Researcher: Which surface of the target does this binder cover? The target is phosphoribosylglycinamide formyltransferase 1 from the Patescibacteria group, and the binder is a 68-residue minibinder.

Target: MGSIFMARERLATLISGGGTTMAEIIKAVKSGEIPDMEIACVISSKDNAGGLEKAKNLGVPETDIVTIDPHQVQFSEKLLEELRKRGVTVVTQNGWMPKTPENVIKAFKDKIFNQHPGPVPEFGGEGMYGRRVHAAVLLYRRWTLSSDWRRNEHWTEVIAQRVDKDFDKGAVLKRVRVAVLPTDTVEDLQGRALPVEHRLQIELLKDVAKGTIKELGKRQEIITSPSEKLVWELSKKTAILLYPEG

Starting binder: MTLPEQIADAERRLEAAEEAHYQEAIKLVDARYAEGADKPNPEQRRRFDAAFNRVRGLSDLLVYLRSQ

In silico complex, binder last:
């Protein structure tokens, strides 16, 4: 009997939107690519999130697909209750828009993981989500380094990180560069980055299942001068304006 | 023009286009408050987009020229 051990990790995915990363995670768990892990639940902050139907179609029982309104007073308690009653041991935030409550962070210390489609901390934090991240990176790169783009590799990165109550202090666990090309639109860059985001979350969860998580050190800073800082600030403001829904 | 001269000319044009694009972004951001709206000024958005498309066109030209 080759598999007499019980599953070790029980995963909850937190979503607010289309749930494409959640869907790839569920497929990887069900196919056995992520070993010793099972899907405990999918929790959405919105009742119209497209990921809800994806979870159902991928075989998550409807009783384990939950919507919790983040604006209700009992949000933090309800979220923790849903996670605990299912024996959740690992949480991923995959397009999760609400701030994760401190009681949940304490209960799942070191076991809540986030994804981000751009460099952190520079292109992370409040307001930096969805297409805004790619737009800000594109604008920044074009306005600061474009004159020699052929000889200097332009890049963004996709990261997986631990959630920490001290915002922007969560340890980076995975980091992969994604090329930024001279002719990219936001859609081109997003399309190039998205499969990397999916893969990186799956690779992170493999490490979680094996107990081999490794925190990465800091990389060289992207913003190193006052003039670059001004460009960076404008790039983020412009990106938010261009993509008010993300 | 020689190829090196074509590249140098395209580089100068690209730098100018990038500066113009940056200036359109400043205008777009500055105008947001005056509208009192959730969305950018449509006319300024169109100018921003046009400036970006010029940058893209010149970037594509440089890729082509540098591959010769």
């Amino acid at each position: 009997m080759g598999s007499i051990f019980m599953a070790r990790e029980r995963l909850a995915t937190l979503i607010s939107g289309g749930g494409t990363t959640m869907a790839e995670i569920i497929k990887a768990v069900k196919s056995g690519e992520i070993p010793d892990m099972e899907i405990a639940c999918v929790i959405s902050s919105k009742d119209n999130a497209g990921g809800l139907e994806k979870a159902k179609n991928l075989g998550v029982p409807e009783t384990d697909i939950v919507t919790i309104d983040p604006h209700q007073v009992q949000f933090s308690e309800k979220l923790l209750e849903e996670l605990r009653k299912r024996g959740v041991t690992v949480v991923t935030q995959n397009g999760w828009m609400p701030k994760t409550p401190e009681n949940v962070i304490k209960a799942f210390k070191d076991k809540i993981f986030n994804q981000h489609p751009g460099p952190v901390p520079e292109f992370g934090g409040e307001g930096m989500y969805g297409r805004r991240v790619h737009a800000a990176v594109l604008l920044y790169r074009r306005w600061t380094l474009s004159s020699d783009w052929r000889r200097n590799e332009h890049w963004t990165e996709v990261i997986a990180q631990r959630v920490d109550k001290d915002f922007d202090k969560g340890a980076v666990l995975k980091r992969v560069r994604v090329a930024v090309l001279p002719t990219d639109t936001v859609e081109d860059l997003q399309g190039r980055a998205l499969p990397v985001e999916h893969r990186l979350q799956i690779e992170l969860l493999k490490d979680v299942a094996k107990g081999t998580i490794k925190e990465l050190g800091k990389r060289q800073e992207i913003i190193t001068s006052p003039s670059e800082k001004l460009v960076w600030e404008l790039s983020k403001k412009t990106a938010i304006l261009l993509y008010p829904e993300g | 023009m020689t190829l090196p001269e074509q590249i140098a000319d395209a580089e100068r044009r690209l730098e100018a286009a990038e500066e113009a694009h940056y200036q359109e972004a400043i205008k777009l951001v500055d105008a947001r408050y005056a509208e009192g709206a959730d969305k950018p000024n449509p006319e300024q958005r169109r100018r921003f987009d046009a400036a970006f498309n010029r940058v893209r066109g010149l970037s594509d030209l440089l890729v082509y020229l540098r591959s010769q």

Modeller: Its two helices cover a largely hydrophobic helical patch, including target W143, L234, L241 and L242, and a more polar area around target R142 and the loops bearing S146 and T183. All structures and outcomes here are computer predictions, not measurements.

Researcher: How does S67E compare with the starting binder?

Modeller: It probably matches it. Neither serine nor glutamate at this end of helix 2 makes lasting contact with the target, so the start is retained.

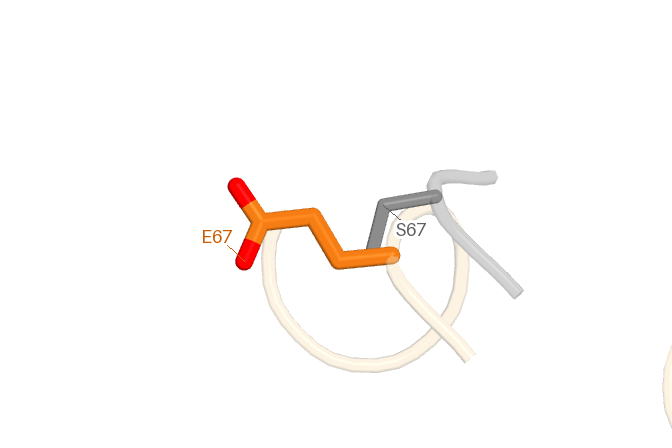
Binder S67E, old side chain gray and new orange, with no target residue (otherwise blue) near enough to draw. The close-ups each come from a single predicted structure, whose polar contacts are dashed; the discussion ignores those that don't recur across predictions.

Researcher: How would you categorise L14F for affinity?

Modeller: Neutral, by prediction. Leucine and the larger phenylalanine both merely graze target S146 and W149 from helix 1. Binder S59 gains a hydrogen bond to the target's P182 backbone, but the mutant is not kept.

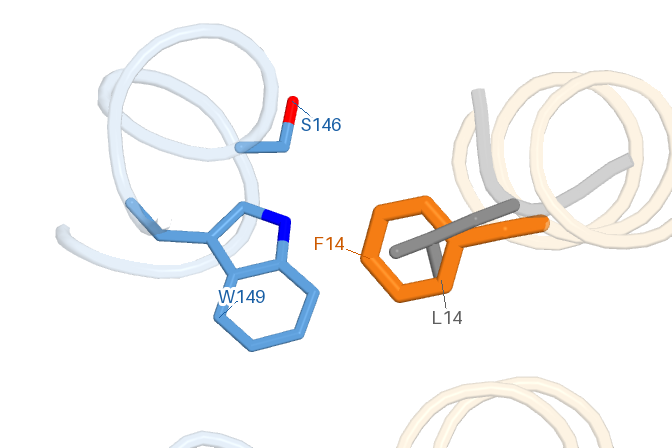
L14F beside target S146 and W149.

Researcher: Would E18L/K39L make the complex more or less stable?

Modeller: Far less stable in the prediction, with no reliable placement of the binder. Binder E18 hydrogen-bonds to target S146, which leucine's side chain cannot do, while loop residue K39 has no steady contact. That suggests E18L is responsible, though the mutations are not separated.

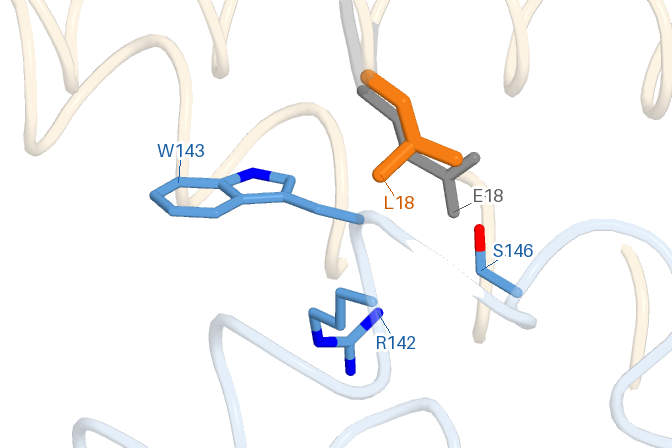
E18L on the earlier pose, with target R142, W143 and S146.

Researcher: Is Y22L/V29E beneficial for engaging the target?

Modeller: No, it is predicted to be highly detrimental, leaving the binding arrangement uncertain. In helix 1, Y22 rests against target W143, V231 and L234, and V29 against L234, K237, T238 and L241. Losing an aromatic ring or putting charge into this greasy patch could each be costly.

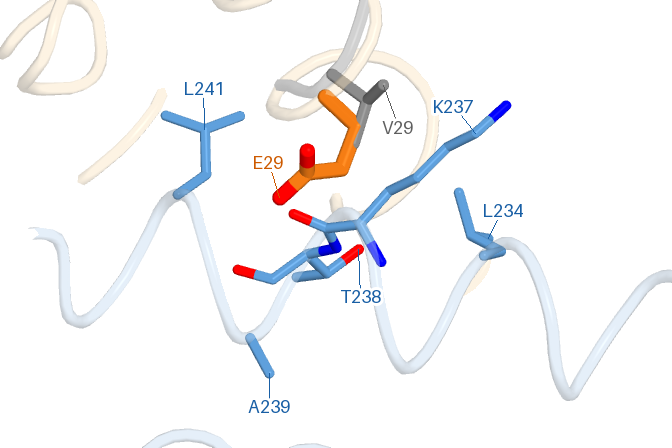
V29E on the earlier pose, with target L234, K237, T238 and L241.

Researcher: How does L28Y/S59T compare with the best design so far?

Modeller: It probably falls far short, and no dependable pose emerges. Binder L28 skims target L241, while S59 hydrogen-bonds to target R142 and lies against P182. Tyrosine's bulk or threonine's extra methyl might crowd these sites.

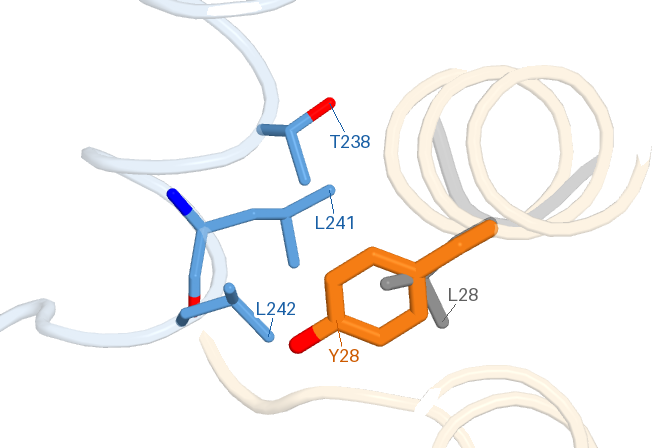
L28Y on the earlier pose, with target T238, L241 and L242.

Researcher: Is A31E affinity-enhancing, reducing or neutral?

Modeller: Enhancing, as modelled, and it is carried forward. Neither side chain at this helix 1 position holds a target contact, so direct contacts don't explain the gain. Elsewhere, binder K39 meets target P244 and binder R45 hydrogen-bonds to the L242 backbone, while binder V29 loses L241.

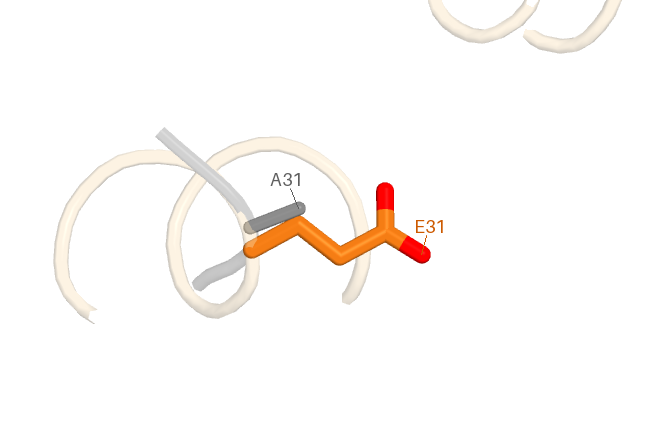
A31E, with no target residue near enough to draw.

Researcher: With L28M/Y33I added, would the complex be more or less stable?

Modeller: Much less stable, the prediction says, without a trustworthy pose. On helix 1, L28 only brushes target T238, L241 and L242, and Y33 brushes K237. Such light contacts explain little, and neither mutation can be singled out.

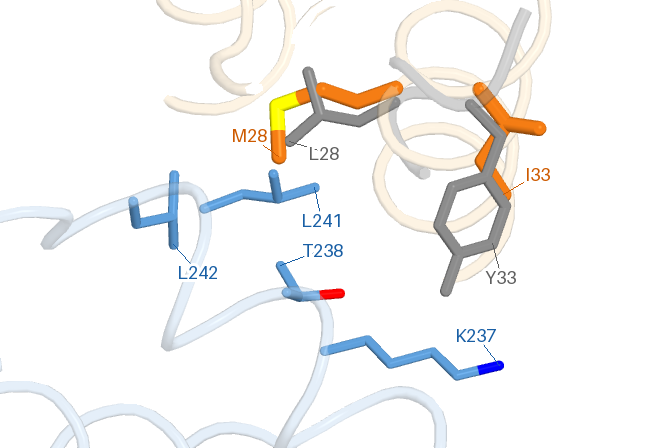
L28M/Y33I on the earlier pose, with target K237, T238, L241 and L242.

Researcher: Can P40V be regarded as beneficial?

Modeller: No, it is expected to harm binding severely, and the binder cannot be placed reliably. P40, in the binder's loop, sits against target L241. Valine is also nonpolar, so the loss may reflect proline's ability to constrain the loop's shape.

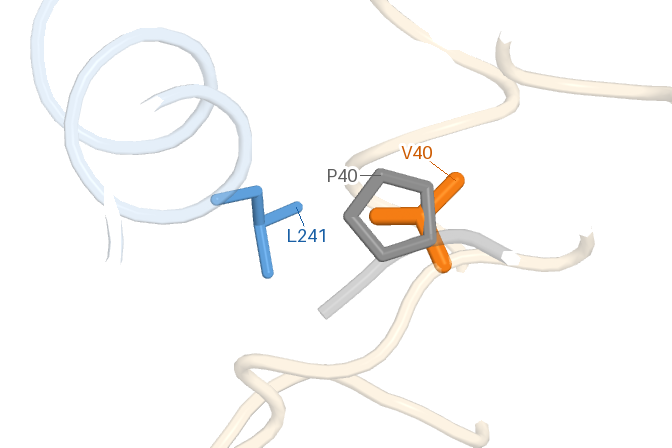
P40V on the earlier pose, with target L241.

Researcher: How does D60S fare against the best design so far?

Modeller: It probably outperforms it, and joins A31E. Both aspartate and serine on helix 2 scarcely reach target T183, while binder V29 regains target L241. Shedding a charge at the interface edge may help, but the local contacts don't establish why.

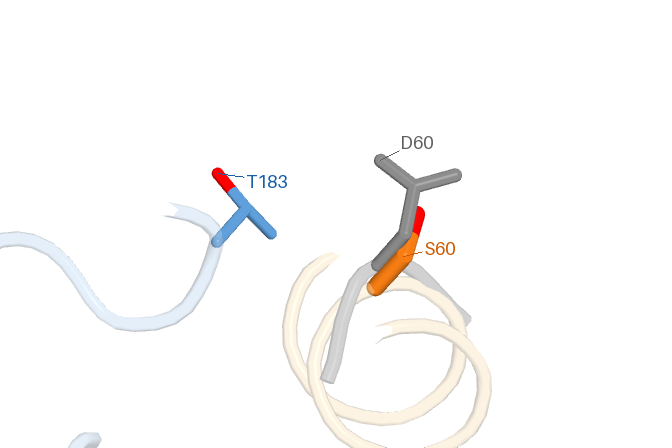
D60S beside target T183.

Researcher: Which affinity category fits E18L/L28S?

Modeller: Strongly reducing, by prediction, with no convincing pose. Binder E18 now lightly touches target R142, W143 and S146, and binder L28 leans on L241. Leucine removes a charge near the arginine and serine gives up hydrophobic surface, so either could matter.

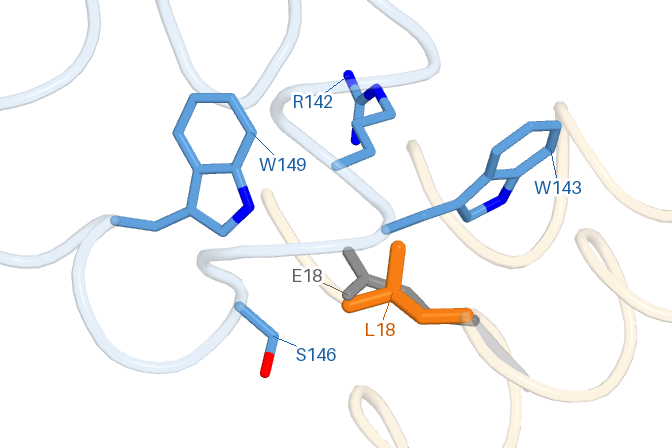
E18L on the earlier pose, with target R142, W143, S146 and W149.

Researcher: Would L28I/R66Q change the stability of the complex?

Modeller: It is computed to be about equally stable, and is not kept. On helix 2, glutamine removes a positive charge near target R150, packs against that residue and hydrogen-bonds to target D148. However, binder I28 only grazes target L241, and V29 loses it. The effects may cancel.

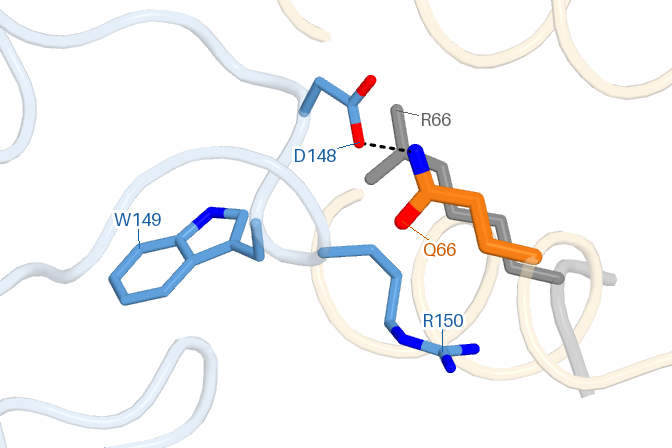
R66Q beside target D148, W149 and R150.

Researcher: Does E18F/R66Q benefit engagement?

Modeller: No, predicted binding is far worse, with the pose unresolved. R66Q is tolerated alongside L28I, so suspicion falls on E18F, which puts a bulky nonpolar ring where glutamate borders target R142, W143 and S146.

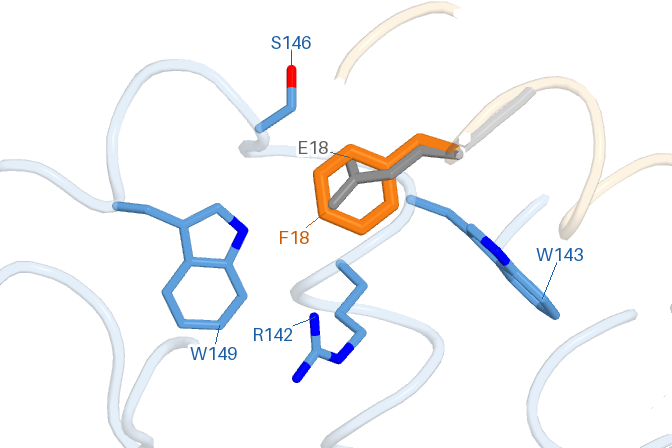
E18F on the earlier pose, with target R142, W143, S146 and W149.

Researcher: How does E18D/R32T measure up to the best design so far?

Modeller: It probably does better, and both mutations are carried forward. Where glutamate made only glancing contact, the shorter D18 nestles against target R142 and S146, forming a salt bridge and a hydrogen bond respectively. Binder T32 contacts target L241, as arginine did. Binder E11, L14 and E15 gain interactions with target S147, while binder L28 loses L241 and V29 loses L234. A better-placed carboxylate is a plausible cause, but R32T may contribute.

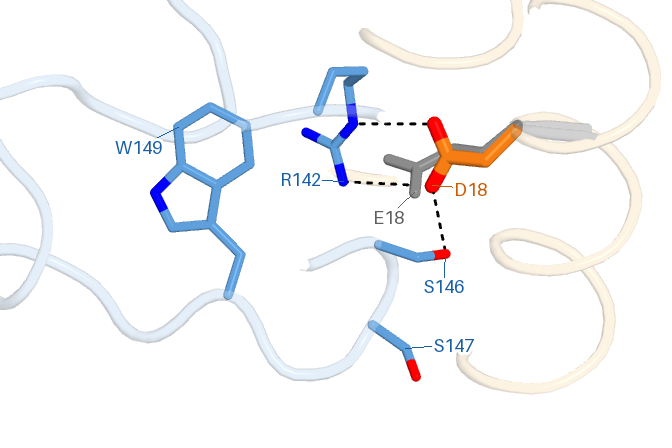
E18D beside target R142, S146, S147 and W149.

Researcher: How would you classify D18N?

Modeller: As affinity-neutral in the prediction, so D18 stays. Asparagine trades the salt bridge and S146 hydrogen bond for a hydrogen bond to the target's R142 backbone. The recently gained S147 interactions disappear, while binder F52 settles against target L138, L139 and R142. A small polar residue apparently suffices without the charge.

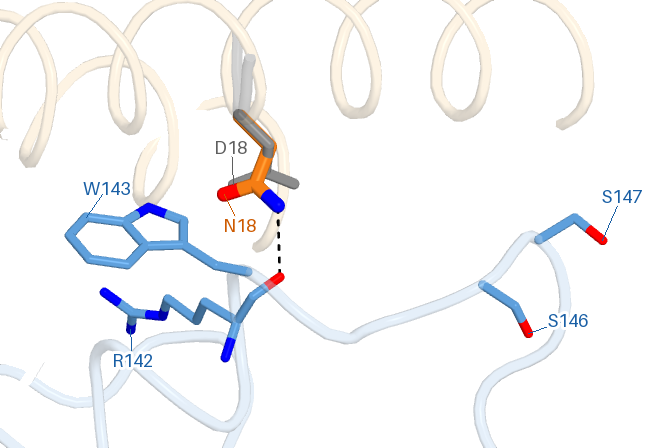
D18N beside target R142, W143, S146 and S147.

Researcher: If H21L/Y33F went in, would the complex be more or less stable?

Modeller: About equally stable, as modelled, so it is not adopted. Binder L21 still lies against target W143 but lacks histidine's hydrogen bond, and F33 loses tyrosine's contact with target L241. Helix 1 also gives up S147 interactions, possibly offset by salt bridges from binder E11 to target R151 and binder D18 to target R150, which L14 also touches.

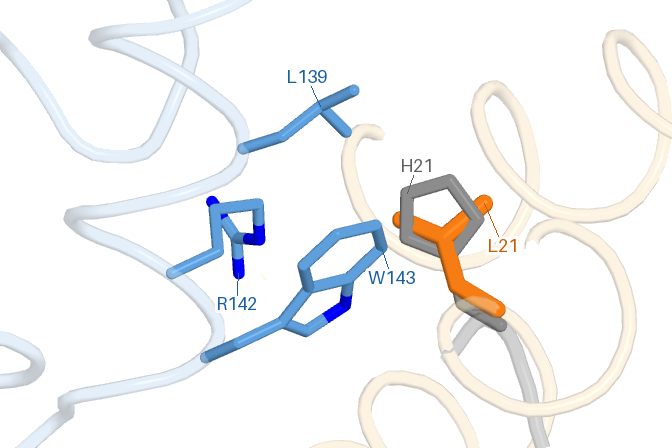
H21L beside target L139, R142 and W143.

Researcher: Which design is best overall?

Modeller: The one carrying E18D/A31E/R32T/D60S. It is predicted to bind far better than the start, with a confidently modelled interface.

Its sequence: MTLPEQIADAERRLEAADEAHYQEAIKLVDETYAEGADKPNPEQRRRFDAAFNRVRGLSSLLVYLRSQ

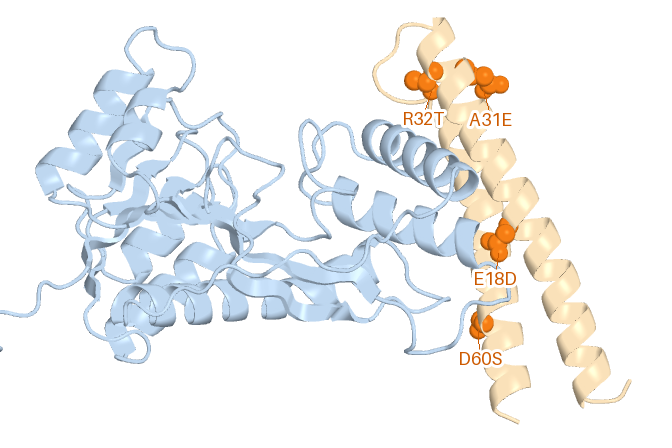
The final complex, target pale blue and binder pale orange, with side chains that differ from the start as orange spheres.

Researcher: What does this target want from a binder?

Modeller: The predictions favor nonpolar and aromatic cover for its helical patch: binder Y22, A25 and I26 around target W143 and L234, and binder V29, P40 and F48 around target T238, L241 and L242. The polar area suits hydrogen-bonding partners, with binder S59 facing R142, E15 facing S147, and a short polar residue, aspartate or asparagine, at binder position 18 beside R142. They also favor glutamate at binder position 31 and serine at 60, for unclear reasons.

They disfavor valine in place of binder P40, and every mutant with a hydrophobic residue at 18. The latter evidence comes only from paired mutations, as does the case against Y22L/V29E, L28Y/S59T and L28M/Y33I, so the individual culprits remain uncertain.